# Tuning a minibinder against ureidoglycolate lyase

The starting design is a 68-residue helical minibinder that lays its first helix across ureidoglycolate lyase from Pseudomonadota. Every structure and binding effect described here is computed, not measured.

Target sequence: MKSPASALPALAIEPLSQAAFARFGDVIEAAAASATVAINDATAVRYPALATVDCQAEGGTAMISRCRAAARVLPFDIRLLERHPLGSQAFIPLRPLAYLVVVAKDPGSPPRAFLATAGQGVNFHRGTWHHPLLALEPASEFLIIDRVGPGDNCETVALDQCYQIARLDVASVRRSRRQ

Starting design: GVSEKEYQIFKALFTAFVRRILYFIENGGKVELYTKEQAKGDAENLKEFFKKNPEDKKRFMREIKKIL

A model of the two together, with the target as the first chain:
Amino acid sequence: MKSPASALPALAIEPLSQAAFARFGDVIEAAAASATVAINDATAVRYPALATVDCQAEGGTAMISRCRAAARVLPFDIRLLERHPLGSQAFIPLRPLAYLVVVAKDPGSPPRAFLATAGQGVNFHRGTWHHPLLALEPASEFLIIDRVGPGDNCETVALDQCYQIARLDVASVRRSRRQ
Amino acid sequence: GVSEKEYQIFKALFTAFVRRILYFIENGGKVELYTKEQAKGDAENLKEFFKKNPEDKKRFMREIKKIL
Repeated sequence: MKSPASALPALAIEPLSQAAFARFGDVIEAAAASATVAINDATAVRYPALATVDCQAEGGTAMISRCRAAARVLPFDIRLLERHPLGSQAFIPLRPLAYLVVVAKDPGSPPRAFLATAGQGVNFHRGTWHHPLLALEPASEFLIIDRVGPGDNCETVALDQCYQIARLDVASVRRSRRQ
Repeated sequence: GVSEKEYQIFKALFTAFVRRILYFIENGGKVELYTKEQAKGDAENLKEFFKKNPEDKKRFMREIKKIL
């Protein structure tokens, strides 16, 4: 019989990459660009088209905000998901902080947990089911680019099946190897 | 030891744990949503993992000095 700590199904932590994240959104990092553009007499390089801001539905516009998040500790229960049906939502860390991004195909599907590192940002496509970001360091700060406008742009559901991102230990490492 | 992929995940997570413990100490133990018990738990998680993975501990200690 499994221990009480495994009463909820565990989510493995995966590295964040554009290939793995593609169905949910964009990873904002130089490595995700399909091309580069030398600019300003080759004194800089642009990494274009990493994400598109989707904000115009029902008369919306783009808004830039900052947020400062408290650190969350493991183990952490995933008990809800939310989505933004009228626009995209980008989070870009203001320092190269590690944080967890939890997304799902739909509320009936197991979520996936991605570890963002090295300054990687994310852009959730319109309607992507996600958990609020899980910052791992105190005072984690993010630039947010998302929609402001009329209409209901936040849908939240409590999960019928909840999950846990477990504390790291030897057993967690062994399960990761099998996947 | 663990695989390179697994090591990179652990390195990122444990670096964050070290940073938040240091932040806790620097702020006199007054950090929003981060208690002394949680800081002790993070430290114990590091200690227990590295007891079972001594080569990864050696590598981690060498590499984290470059970051901190």

Along that helix, binder I9, F10, L13 and F14 cover a nonpolar patch formed by target P15, L115, L168 and V173. Binder R19, R20 and Y23 meet the target loop from L136 to P138, while binder Y34 and Q38 rest against target V73. The second helix runs beside target R167 to V170.

Each step alters the template, meaning the best design so far, and is compared with it.

## Step 1: K52L

Judged against the template, the K52L variant's predicted hold on the target is looser. Binder K52 rests against target V170, so leucine might seem a suitable nonpolar partner, but the variant cannot be placed with confidence. Lysine's reach or charge may matter here, and K52 stays.

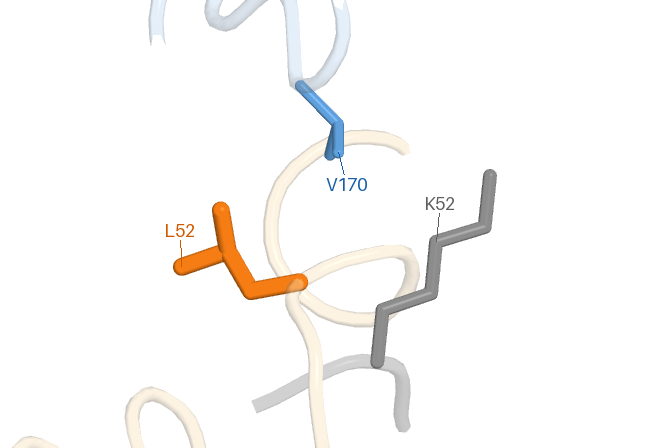
K52L beside target V170, with the old side chain in gray, the new one in orange and target residues in blue. Dashes in these pictures mark polar contacts in a single prediction; the text counts only contacts that most of the models share.

## Step 2: I9R and R19F

The variant with I9R and R19F is predicted to bind less strongly than the template. Binder I9 ordinarily sits on target P15 and L115, and binder R19 forms a salt bridge with target E137. No reliable pose emerges. Putting a charge on a nonpolar surface and removing a charge pair could each be costly.

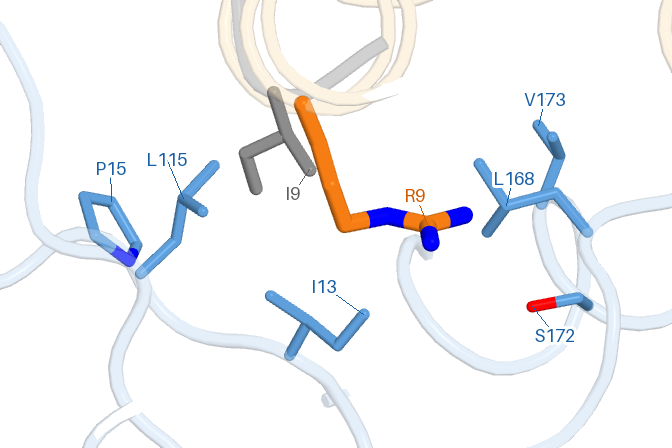
I9R, laid onto the earlier design's pose, near target P15, L115 and V173.

## Step 3: L13Y

For L13Y, the computed effect on binding is unfavorable. Binder L13 nestles against target L115 and L168. Tyrosine's larger ring and polar hydroxyl may fit poorly there, although the variant's placement is too uncertain to show a clash.

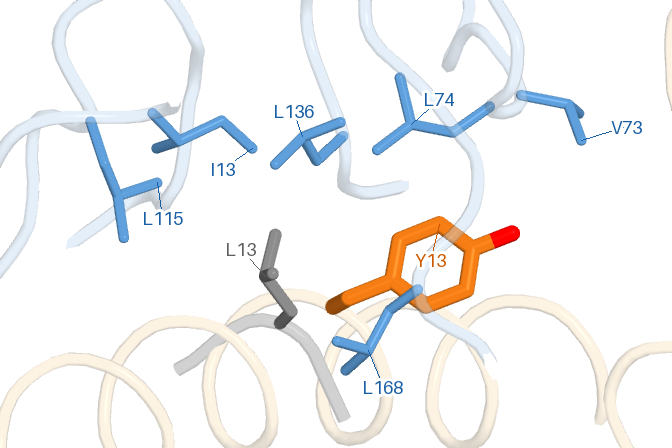
L13Y among target I13, L115, L136 and L168.

## Step 4: A12L

The prediction for A12L reads as a probable loss in affinity. Binder A12 only grazes target A98, L115 and T117. A larger side chain could in principle fill the gap, but leucine yields no dependable pose and may be too bulky. The starting design remains the template.

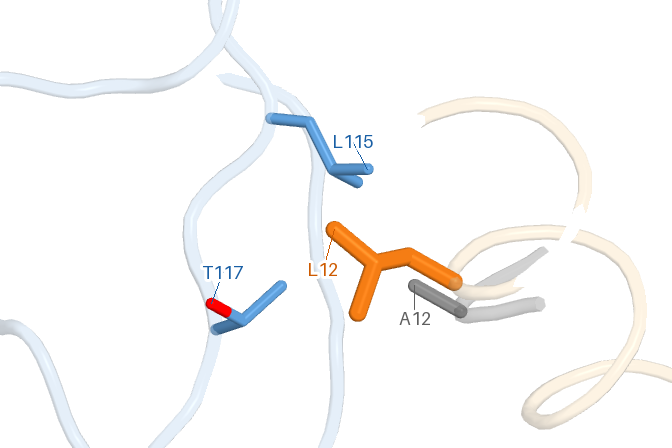
A12L next to target L115 and T117.

## Step 5: F17Q and L33D

F17Q and L33D together bring a large increase in predicted binding. Binder position 17 has no steady target contact before or after, and position 33 trades its packing against target A70 for a light touch on target V73.

Elsewhere, binder R20 gains packing on target A71 but loses its hydrogen bond to the target's R72 backbone. Binder D42 replaces E48 as the salt-bridge partner of target R167, and binder K5 leaves target P15. These exchanges do not clearly explain the gain, and neither change can be credited alone. Both enter the template.

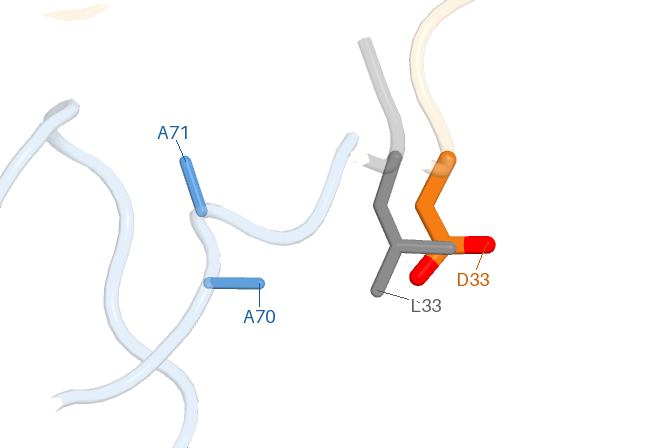
L33D beside target A70 and A71.

## Step 6: Q38H

With Q38H, the modelled hold is far looser than the template's. Binder Q38 leans on target V73 and makes a backbone hydrogen bond to target R167. The variant finds no convincing pose, perhaps because histidine's rigid ring cannot follow the path of flexible glutamine.

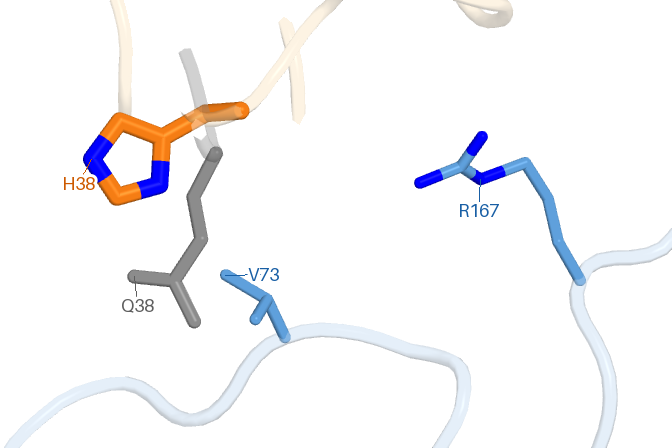
Q38H with target V73 and R167.

## Step 7: L13Y and R19L

In the prediction, the L13Y and R19L variant seems to bind much less strongly than the template. Its position on the target is unresolved. Tyrosine again replaces the leucine that sits on target L115 and L168, a change already unfavorable alone. Binder L19 also cannot form the salt bridge to target E137, though its share of the loss is unknown.

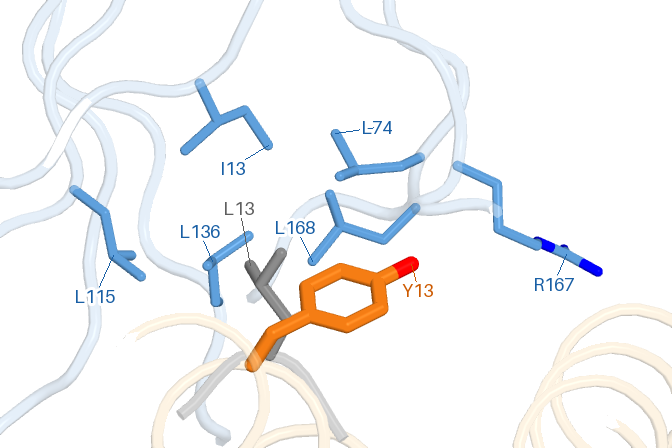
L13Y surrounded by target I13, L74, L115 and L168.

## Step 8: E6D and Q38E

When E6D and Q38E are evaluated together, the computed verdict is unfavorable. Binder E6 contacts target V173 and pairs with target R177, whereas the shorter aspartate only brushes V173. Binder E38 still meets target V73, but the backbone hydrogen bond to target R167 is gone. Binder K5 and D33 gain contacts with target P15 and A70, apparently too little to compensate.

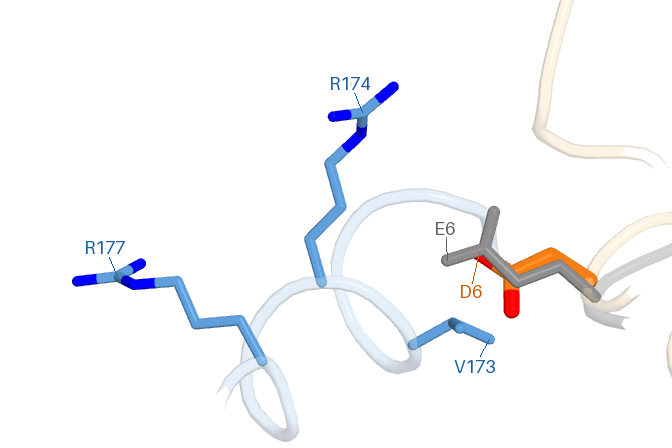
E6D near target V173, R174 and R177.

## Step 9: Y23K

Y23K reads as a probable large loss in predicted affinity. Binder Y23 lies against target P138, and aromatic rings generally pair well with proline. Lysine offers no comparable flat face, which may be why the variant has no trustworthy pose. The template from step 5 stands.

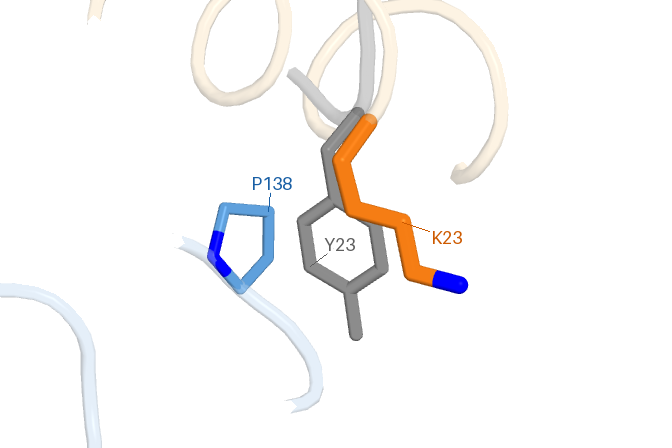
Y23K beside target P138.

## Step 10: F14A and D56I

For F14A with D56I, predicted binding increases. Binder F14 presses on target L168, which alanine hardly reaches, but binder N45 and F49 now pack there. Removing the ring may let the second helix settle against this residue, even as binder D42 loses its salt bridge to target R167.

Binder position 56 makes no lasting target contact in either form, though an indirect contribution is possible. Both changes are carried forward.

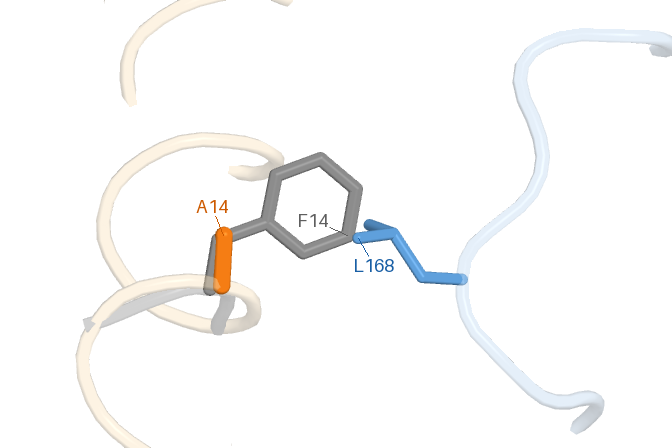
F14A next to target L168.

## Step 11: L13P and F49Y

Compared with the template, the L13P and F49Y variant has a far looser predicted grip. In the template, binder L13 touches target I13 and L168, and binder F49 lies along target L168 to V170. The variant cannot be reliably positioned. Proline probably disrupts the first helix, but tyrosine's added hydroxyl could also interfere.

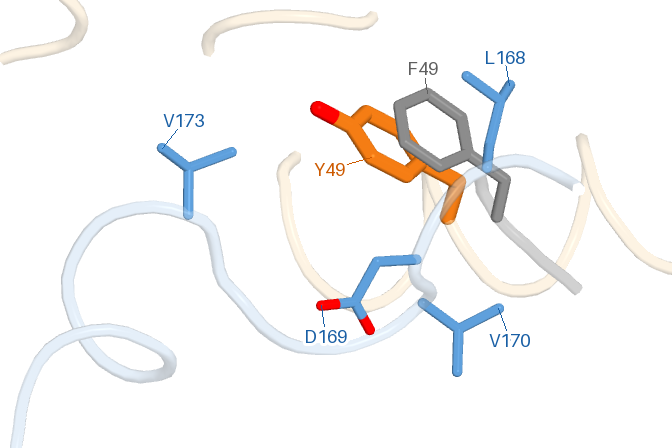
F49Y alongside target L168, D169, V170 and V173.

## Step 12: E6Y and Y34L

The E6Y and Y34L variant is expected to bind much more weakly than the template. Binder position 6 shifts from target V173 to S176, and binder L34 scarcely reaches target V73, which tyrosine covers. Binder N45 and F49 lose their packing on target L168, as does binder R19 on target P138. New contacts from binder K5, A16 and K52 do not appear to offset these losses.

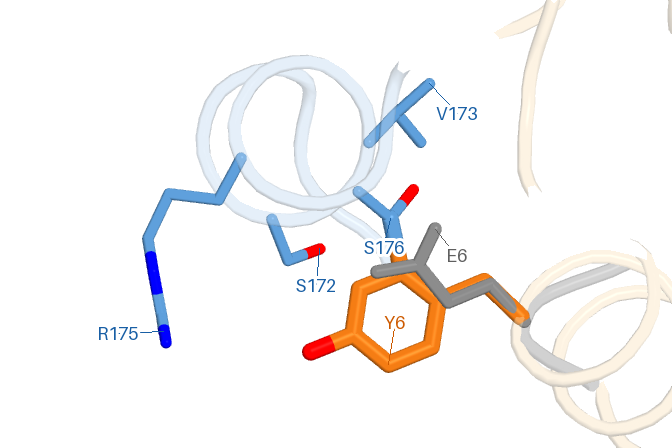
E6Y near target S172, V173, R175 and S176.

## Step 13: F10L

The computed call on F10L is favorable. Leucine keeps the contacts with target L168 and V170 and adds target V173, suggesting that a branched side chain fits this patch better than a ring. Binder V2 and Q17 now reach target V170 and L168, respectively, and binder K52 forms a salt bridge with target D169. F10L joins the template.

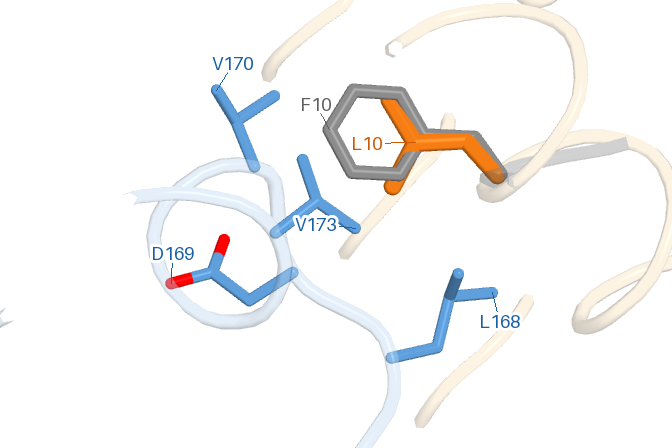
F10L among target L168, D169, V170 and V173.

## Step 14: A12T and Y23F

A12T with Y23F probably makes no real difference to predicted affinity. Binder T12 sits against target L115 and T117, which alanine only skims, and binder F23 preserves the contact with target P138. The ring at position 23 may matter more than its hydroxyl, although the two changes could offset each other. Neither is kept.

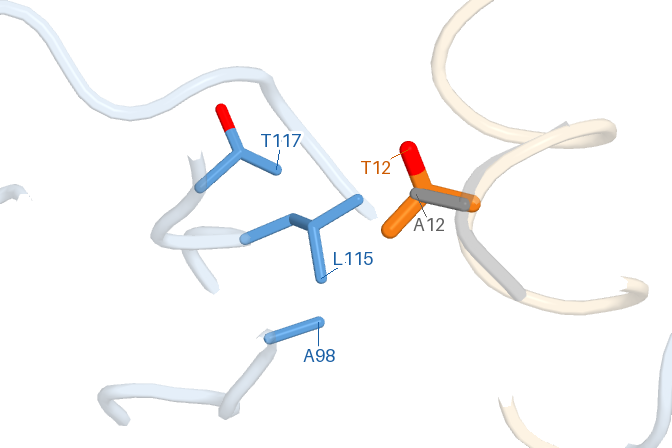
A12T beside target A98, L115 and T117.

## Step 15: I9L and E32I

I9L and E32I leave predicted binding about the same. Binder L9 retains contacts with target E14, P15, L115 and V173 but loses target I13, while binder L13 gains target L115. Binder position 32 only grazes target A70 either way. A similar nonpolar surface seems to be covered, and the template is unchanged.

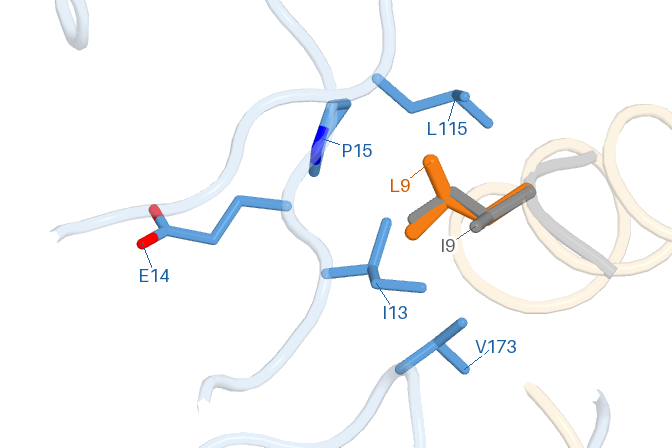
I9L against target I13, E14, P15, L115 and V173.

## Step 16: D42F

Set against the template, D42F has a much looser modelled hold. Binder D42 makes only glancing contact with target V73, and the variant has no credible pose, so the contacts do not explain the loss. There may be too little room for a ring.

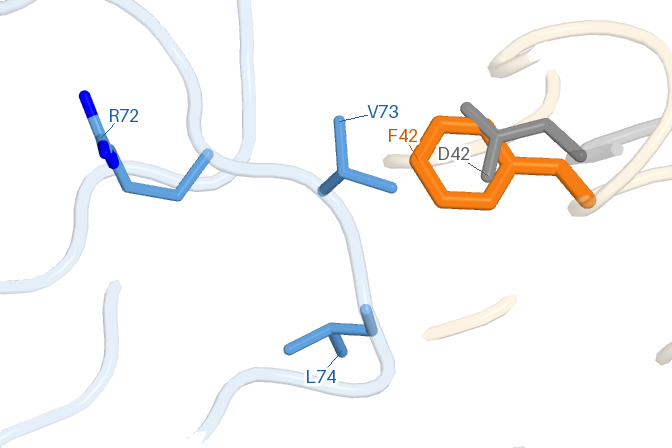
D42F near target R72, V73 and L74.

## Step 17: F49N

The F49N variant is predicted to bind less strongly than the template. Asparagine keeps the contacts with target L168 and D169, adds target V170, and hydrogen-bonds to the backbone of L168 and V170. However, binder G1 and E6 lose their polar links to target R174, and binder V2 leaves target V170. The local gains may come at the expense of the binder's N-terminal end, and F49 stays.

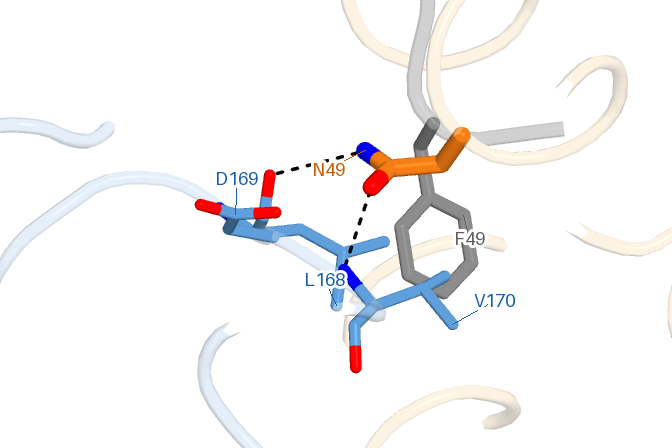
F49N alongside target L168, D169 and V170.

## The resulting design

The best design is the template from step 13, carrying F10L, F14A, F17Q, L33D and D56I. Its predicted binding is far better than the starting design's, and its interface is modelled with confidence.

Final sequence: GVSEKEYQILKALATAQVRRILYFIENGGKVEDYTKEQAKGDAENLKEFFKKNPEIKKRFMREIKKIL

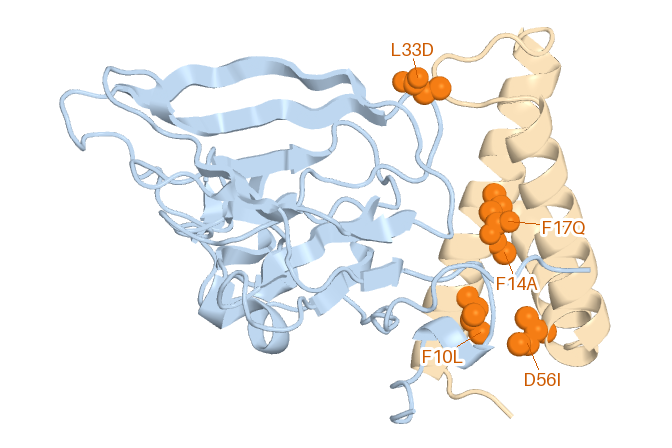
The whole final complex, with the target in pale blue, the binder in pale orange and side chains that differ from the start as orange spheres.

## What this target wants from a binder

The predictions favor medium-sized aliphatic side chains at binder positions 9, 10 and 13, covering the patch around target L115, L168 and V173. Leucine does better than phenylalanine at position 10. A small residue at 14, tested only alongside D56I, appears to let binder N45 and F49 close on target L168.

Around that patch, they favor an aromatic ring at binder position 23 for target P138, and binder Y34 and Q38 for target V73. Binder R20 and N45 hydrogen-bond to the target backbone, while binder E6, R19, E48 and K52 complement the charges of target R174, E137, R167 and D169, respectively.

The predictions argue against leucine at binder position 12 or 52, tyrosine at 13, lysine at 23, histidine at 38, phenylalanine at 42 and asparagine at 49. Paired changes also suggest avoiding a charge at 9, a proline at 13 and the loss of arginine at 19.